Nanobody substitutions at the Pcc1 interface

Target, transcription factor Pcc1 from Euryarchaeota (possibly one domain): MKDAHIEIVYIHEKAKDIERLLRIEEDSSPFYKTKSQIKTEGNILKIEIESEDIPALRGSFNTFMNWLMAIEEGMKL

Starting nanobody: QVQLQESGGGLVQPGGSLRLSCAASGTTFSGNPTGWYRQAPGKERELVASIFRRDYVYYAESVEGRFTISRDNVKNTLYLQMNSLKPEDTAMYYCRDLLTGSWGQGTQVTVSS

Co-folded model of the target and the binder:
Amino acid sequence: MKDAHIEIVYIHEKAKDIERLLRIEEDSSPFYKTKSQIKTEGNILKIEIESEDIPALRGSFNTFMNWLMAIEEGMKL
Amino acid sequence: QVQLQESGGGLVQPGGSLRLSCAASGTTFSGNPTGWYRQAPGKERELVASIFRRDYVYYAESVEGRFTISRDNVKNTLYLQMNSLKPEDTAMYYCRDLLTGSWGQGTQVTVSS
């Protein structure tokens, strides 16, 4: 049995706005084999992803990175 | 696969208005983060305005208060209402799906007397 984690830490003064946008995107996405949590404390945004299935974990990580890229671009961060 | 087509550009006098449209086709695109960019001669393409799910919007400082981004999710159409146009707004305007990275072909806006 295996279980793997990824933590993405993003530090920005607009961390709360970024979290809000990520949660909106996550609500529209069916993460079937991956558990995820998004937390913000001050300027620190943390995204935690966990799965027993490595292909699913990679997919969820890529999805979060694509959302972050779109947010960075669209908010001119 | 999403295809984007801009329309609504043209020649207009300073102080005038134009409304740009960007029609999307292909698979369901509704709700994706999208934006309007522009590229003036000799300059790099720059973000003008963007809209995210639940209508979170961003505007470049140079256009804030004069331009309004909106969309119709039923028609898969993105809009840019441009008021109080200035000569420095002259550019090729492009729409972009920020999640997929897809670009439209562009529509020319020329502001000149």
């Amino acid at each position: 049995m295996k279980d793997a984690h990824i933590e993405i830490v993003y530090i920005h003064e607009k961390a709360k706005d970024i979290e809000r946008l990520l949660r909106i995107e996550e609500d529209s996405s069916p993460f079937y084999k991956t558990k995820s949590q998004i937390k913000t404390e001050g300027n620190i945004l943390k995204i935690e992803i966990e799965s027993e299935d490595i292909p699913a974990l990679r997919g969820s990580f890529n999805t979060f990175m694509n959302w972050l890229m779109a947010i960075e671009e669209g908010m001119k961060l | 696969q999403v295809q984007l087509q801009e329309s609504g550009g043209g020649l207009v006098q300073p102080g005038g208005s134009l409304r740009l449209s960007c029609a999307a086709s292909g698979t369901t695109f509704s709700g994706n983060p999208t934006g309007w960019y522009r590229q003036a001669p000799g300059k790099e393409r720059e973000l003008v305005a963007s809209i995210f799910r639940r209508d979170y919007v961003y505007y470049a400082e140079s256009v804030e208060g004069r331009f309004t981004i909106s969309r119709d999710n039923v028609k898969n159409t993105l809009y840019l209402q441009m008021n109080s146009l200035k000569p420095e707004d002259t550019a090729m305007y492009y729409c972009r799906d920020l999640l997929t990275g897809s670009w439209g072909q562009g529509t020319q806006v020329t502001v000149s007397s």

The site is mostly helical. The target's Leu21, Ile24, Glu25 and Ser28 meet the binder's CDR2 loop, while its Asn66 to Lys76 stretch meets all three CDRs and the framework. Target Glu73 forms a hydrogen bond with binder Tyr37 and a salt bridge with binder Arg96. Numbering runs sequentially along each chain, without an antibody scheme. The structures are computed models, so every binding effect is a prediction rather than a measurement.

1. p.Arg53Tyr replaces a CDR2 arginine that lies against target Ile24, Glu25 and Ser28 and forms a salt bridge with Glu25. Set against the starting design, predicted affinity comes out far behind. The tyrosine reaches only Ile24, which binder Arg54 no longer touches, suggesting that a rigid ring fits poorly here.

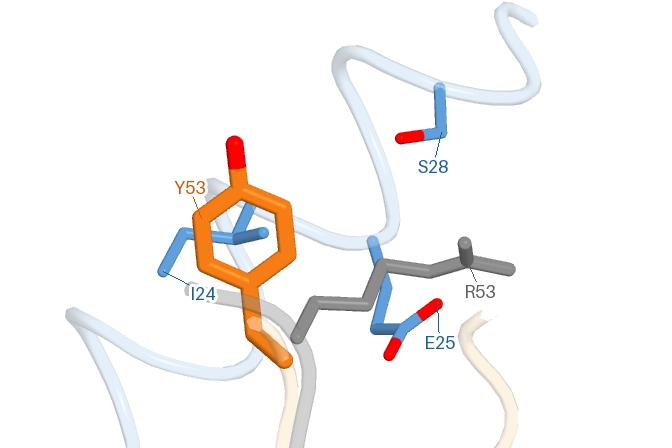
p.Arg53Tyr beside target Ile24, Glu25 and Ser28, with the old side chain gray, the new one orange and target residues blue. The close-ups each come from a single predicted structure, whose polar contacts are dashed; the text goes by what most predictions agree on, which may be fewer bonds.

2. p.Ser50Asn and p.Arg53Leu change the same arginine and a serine that hydrogen bonds to the backbone of target Gly74. Predicted affinity falls sharply relative to the starting design. The mutant cannot be placed reliably; asparagine may crowd Gly74, but the two effects are inseparable.

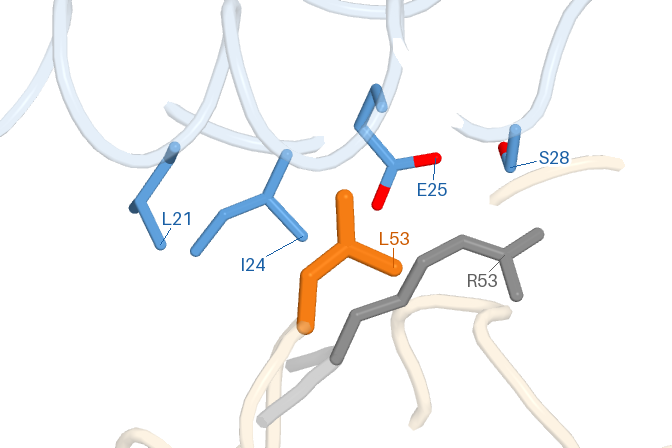
p.Arg53Leu, overlaid on the earlier design's pose, near target Leu21, Ile24, Glu25 and Ser28.

3. p.Arg53Ser shortens the side chain spanning target Ile24, Glu25 and Ser28. Next to the starting design, this mutant is predicted to bind worse. Serine hydrogen bonds to Glu25 but leaves Ile24, and the polar contact apparently does not make up the loss.

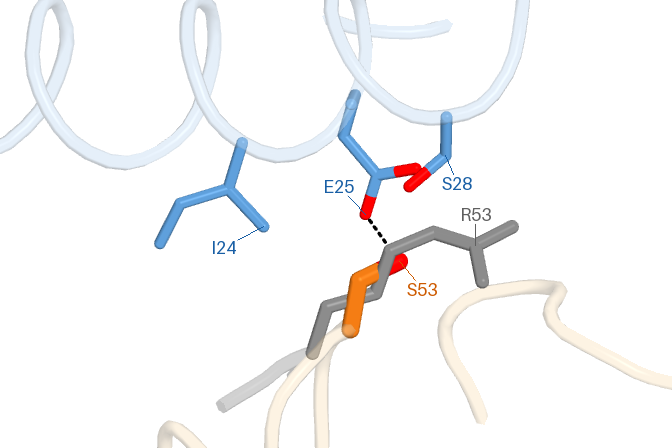
p.Arg53Ser with target Ile24, Glu25 and Ser28.

4. p.Pro33Ile and p.Tyr58Leu alter a CDR1 proline on target Ala70 and a CDR2 tyrosine on target Met75 and Lys76. Modelled binding is stronger than that of the starting design, and both substitutions carry forward. Ile33 adds target Ile71, while Leu58 trades Lys76 for target Leu77, which binder Leu47 also reaches. Better hydrophobic packing probably outweighs small losses elsewhere, though neither substitution can be credited alone.

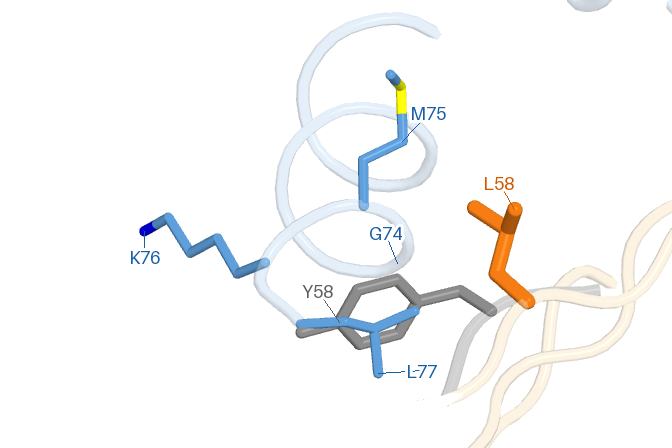
p.Tyr58Leu with target Gly74, Met75, Lys76 and Leu77.

5. p.Ile33Arg, p.Phe52Val and p.Leu58Phe change the residues covering, respectively, target Ala70 and Ile71; Leu21, Ile71 and Gly74; and Met75 and Leu77. Once they are introduced, the predicted interaction weakens greatly. No dependable binding arrangement emerges. Putting a charge on a nonpolar patch and removing the central ring are both plausible causes.

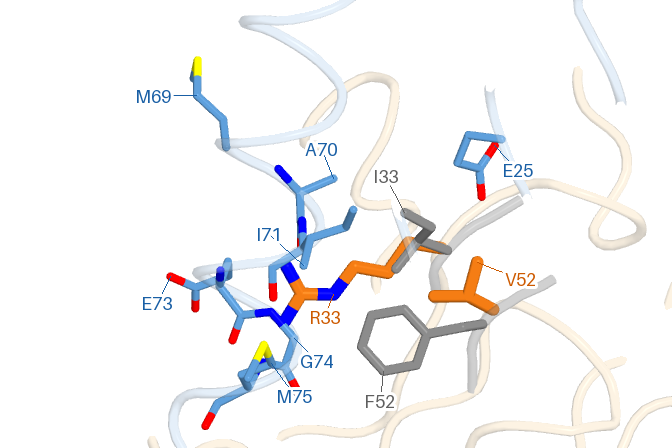
p.Phe52Val and p.Ile33Arg, superimposed on the earlier design's pose, near target Glu25, Ala70, Ile71 and Gly74.

6. p.Arg53Gly removes the side chain contacting target Ile24, Glu25 and Ser28. Against the best design so far, computed affinity comes out far behind. Glycine only grazes Ile24, and binder Arg54 loses that residue. With nothing to pack and more backbone freedom, the loop probably sits less securely.

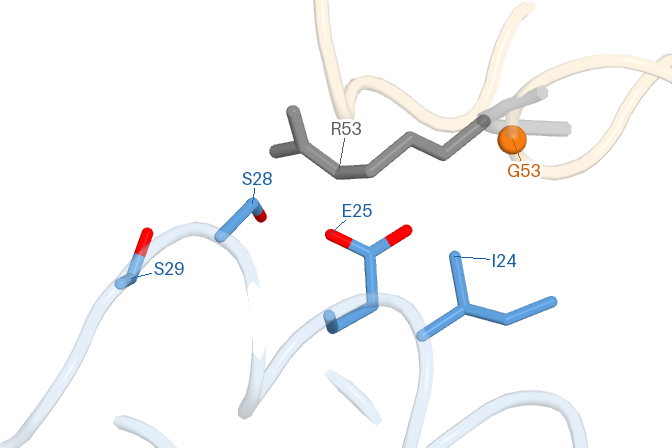
p.Arg53Gly with target Ile24, Glu25, Ser28 and Ser29.

7. p.Arg53Ala leaves a methyl group in place of the arginine paired with target Glu25. Predicted affinity rises relative to the best design so far, and the substitution is kept. Ala53 nestles against target Ile24 and Glu25, hydrogen bonding to the latter through its backbone. Binder Ile33 gains target Glu25, Tyr56 gains Ile24, and Leu99 regains Asn66. The salt bridge is thus dispensable: a methyl seems to permit close approach while supplying packing that glycine and serine do not.

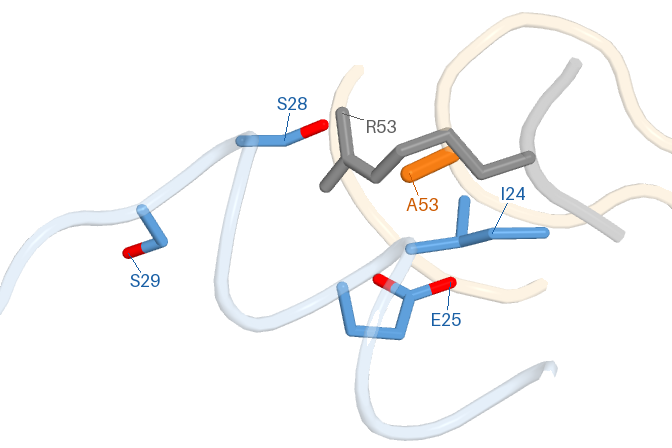
p.Arg53Ala with target Ile24, Glu25, Ser28 and Ser29.

8. p.Phe52Met and p.Leu58Thr replace the ring on target Leu21, Ile71 and Gly74 and the leucine on target Met75 and Leu77. Next to the best design so far, the mutant is predicted to bind much worse. Its position is uncertain; a flexible methionine and a short, polar threonine may each cover these nonpolar surfaces poorly.

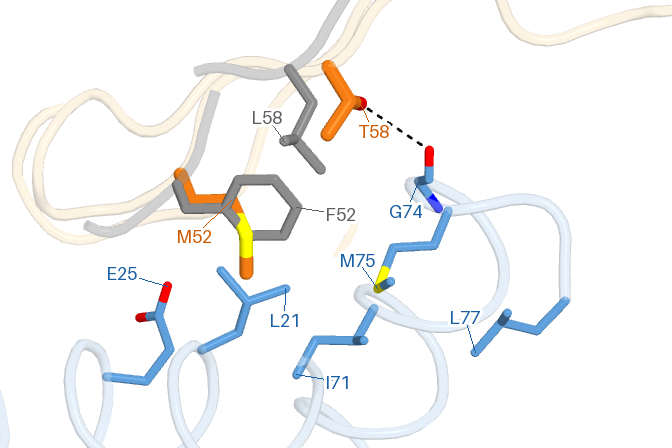
p.Phe52Met and p.Leu58Thr with target Leu21, Ile71, Gly74, Met75 and Leu77.

9. p.Phe52Leu and p.Leu58Tyr revisit those two residues, which span the target from Leu21 to Leu77. Modelled binding is weaker than that of the best design so far. The binder shifts: Leu52 keeps the ring's partners and adds target Met75, Tyr58 exchanges Leu77 for Lys76, and binder Asp55 forms a salt bridge with target Arg20. These gains apparently fail to offset lost packing, including binder Ala53 on target Ile24 and binder Leu47 on Leu77.

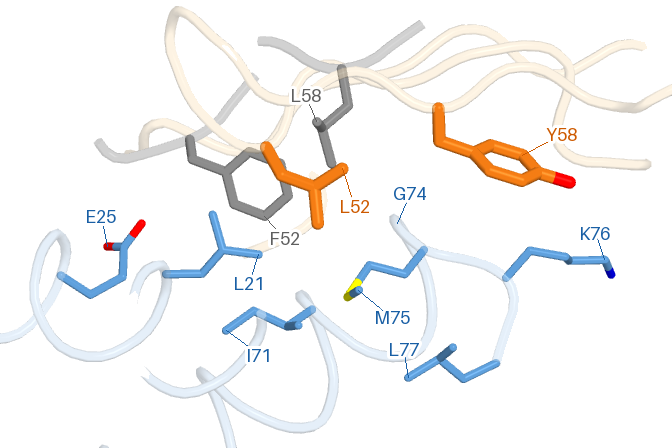
p.Phe52Leu and p.Leu58Tyr with target Leu21, Ile71, Met75, Lys76 and Leu77.

10. p.Arg54Trp replaces a CDR2 arginine that rests on target Ile24 and hydrogen bonds to target Ser28. With this substitution, the predicted interaction weakens greatly. The model finds no convincing placement, perhaps because a broad indole cannot follow the helix surface as a slender, flexible chain does.

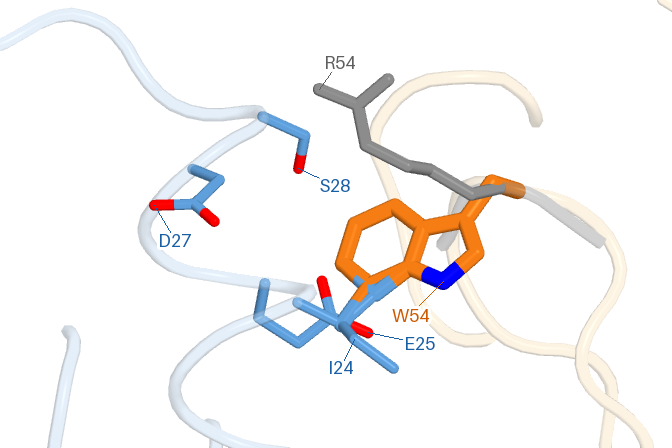
p.Arg54Trp with target Ile24, Glu25, Asp27 and Ser28.

11. p.Ser50Thr and p.Tyr56Trp enlarge the serine on target Gly74 and the tyrosine on target Leu21 and Ile24. Set against the best design so far, expected affinity comes out far behind. The complex is not reliably modelled, and crowding at either position could be responsible.

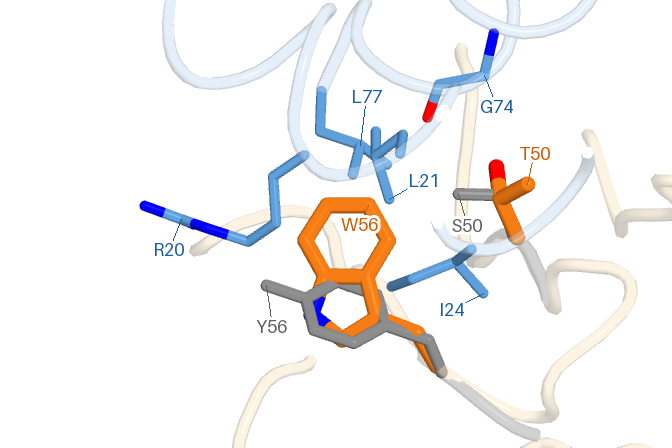
p.Tyr56Trp and p.Ser50Thr, laid onto the earlier design's pose, near target Leu21, Ile24 and Gly74.

12. p.Ile33Pro, p.Arg54Ser and p.Leu58Tyr change the residues touching, respectively, target Glu25 and Ala70; Ile24 and Ser28; and Met75 and Leu77. Predicted affinity falls steeply relative to the best design so far. Pro33 now meets target Trp67, Ser54 retains only Ile24, and Tyr58 touches only Lys76. Binder Ala53 also leaves Ile24 and Glu25, suggesting that the substitutions together unseat CDR2.

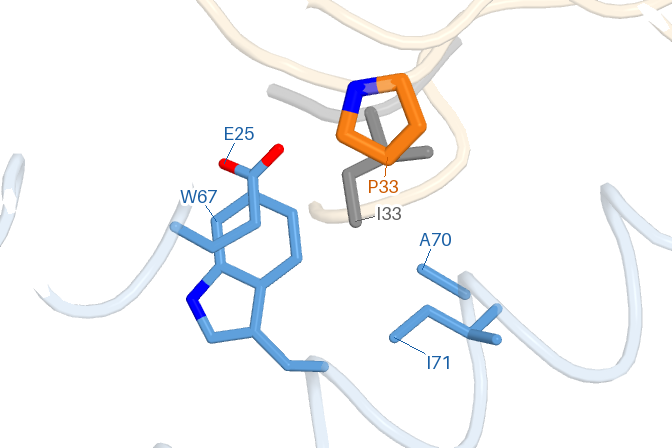
p.Ile33Pro with target Glu25, Trp67, Ala70 and Ile71.

13. p.Tyr56Trp alone enlarges the ring lying on target Leu21 and Ile24. Next to the best design so far, this mutant is predicted to bind far worse. It has no trustworthy pose, and the indole is probably too bulky. This could by itself explain mutant 11, leaving the effect of Thr50 unknown.

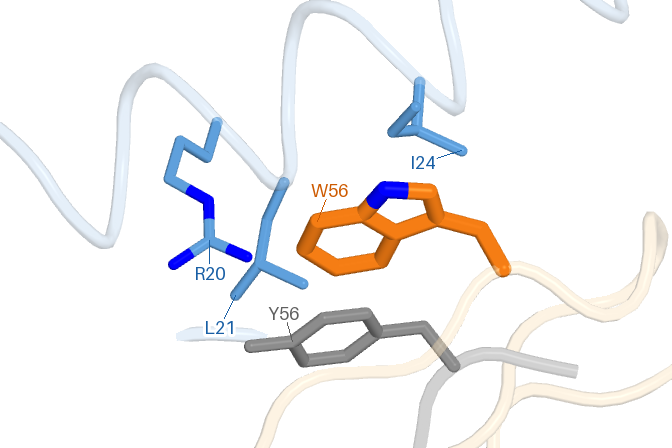
p.Tyr56Trp with target Arg20, Leu21 and Ile24.

14. p.Arg54Lys, p.Tyr56Val and p.Leu99Ile alter the arginine on target Ile24 and Ser28, the tyrosine on Leu21 and Ile24, and a CDR3 leucine on Asn66, Trp67 and Ala70. Modelled binding is stronger than that of the best design so far, and all three carry forward. Lys54 lies along Ile24 and Ser28, Val56 keeps only Ile24, and Ile99 only Asn66. Binder Asn32 gains a hydrogen bond to target Glu25, while binder Ala60 leaves target Leu77. Trimmer side chains may seat CDR2 better, but the contacts do not clearly explain the gain, and no substitution is isolated.

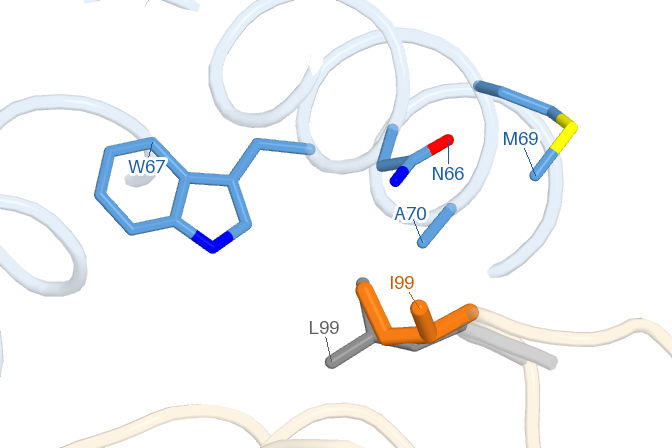
p.Leu99Ile with target Asn66, Trp67, Met69 and Ala70.

15. p.Ile99Met lengthens the side chain on target Asn66. Once it is introduced, the predicted interaction stays about the same, and Ile99 is retained. Methionine adds target Trp67, but binder Asn32 loses its bond to target Glu25 and binder Lys54 leaves target Ser28. These changes may cancel.

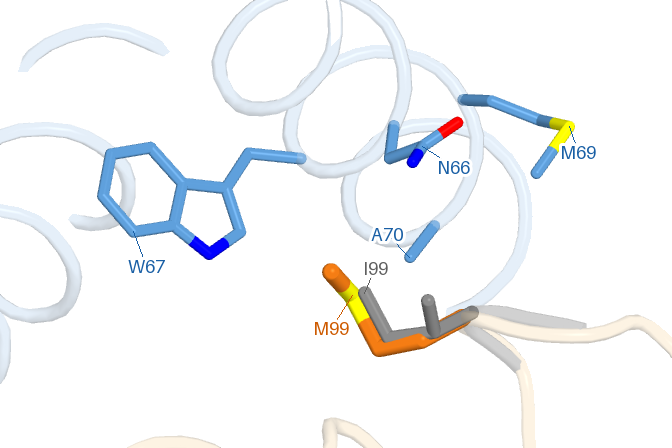
p.Ile99Met with target Asn66, Trp67, Met69 and Ala70.

16. p.Val56Leu, p.Leu58Ile and p.Arg96Pro change the valine on target Ile24, the leucine on target Met75 and Leu77, and the arginine paired with target Glu73. Against the best design so far, computed affinity comes out far behind. The binder's placement is unresolved. Proline removes the salt bridge and may distort CDR3, although the other substitutions could contribute.

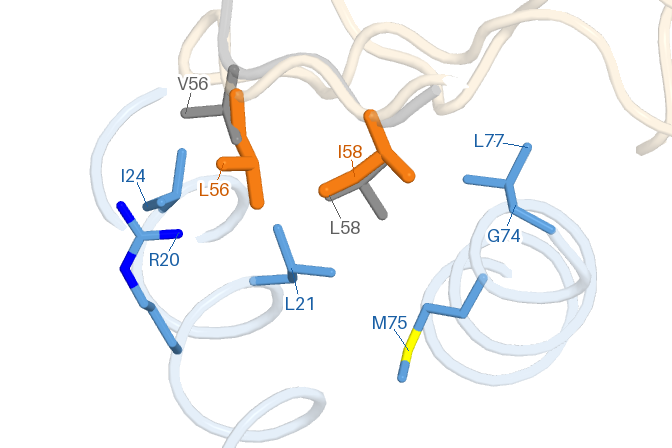
p.Leu58Ile and p.Val56Leu, overlaid on the earlier design's pose, near target Ile24, Met75 and Leu77.

17. p.Phe52Thr replaces the ring bridging target Leu21, Ile71 and Gly74. Predicted affinity falls sharply relative to the best design so far. No reliable pose remains, probably because a small polar side chain cannot fill the hydrophobic space between the helices.

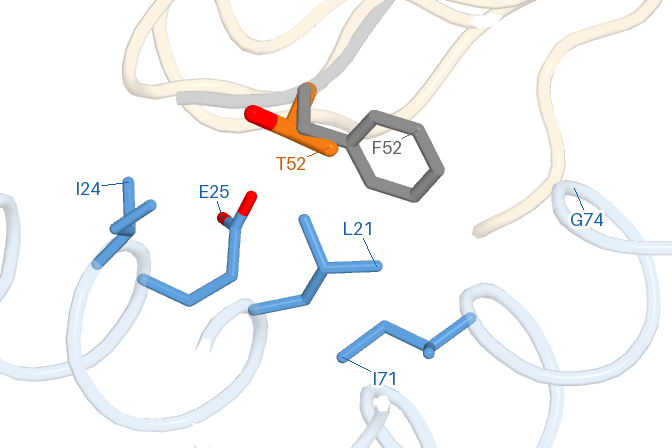
p.Phe52Thr, superimposed on the earlier design's pose, near target Leu21, Ile71 and Gly74.

The best design overall is mutant 14, carrying p.Pro33Ile, p.Arg53Ala, p.Arg54Lys, p.Tyr56Val, p.Tyr58Leu and p.Leu99Ile. Its interface is modelled with confidence, and it is predicted to bind far better than the starting design.

Final nanobody: QVQLQESGGGLVQPGGSLRLSCAASGTTFSGNITGWYRQAPGKERELVASIFAKDVVLYAESVEGRFTISRDNVKNTLYLQMNSLKPEDTAMYYCRDLITGSWGQGTQVTVSS

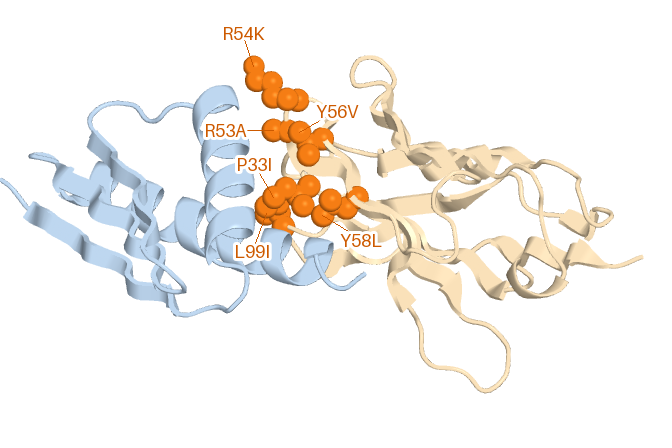
The whole final complex, with the target pale blue, the binder pale orange and side chains that differ from the start as orange spheres.

For this target, the predictions favor a hydrophobic center with compact neighbors. Binder Phe52 covers target Leu21, Ile71 and Gly74, and every mutant lacking it fares worse, though only threonine is tested alone. Position 53 favors alanine against target Ile24 and Glu25; glycine, serine and tyrosine each do worse than arginine. Ile33 on target Ala70 and Leu58 on target Met75 and Leu77 help as a pair. Along target Ile24, a long, flexible residue at binder position 54 and valine at 56 are favored as part of a combined change, and tryptophan is best avoided at both. Position 99 accepts isoleucine or methionine. The models also support keeping binder Ser50 on target Gly74, and binder Tyr37 and Arg96 on target Glu73, although none of these three is tested in isolation.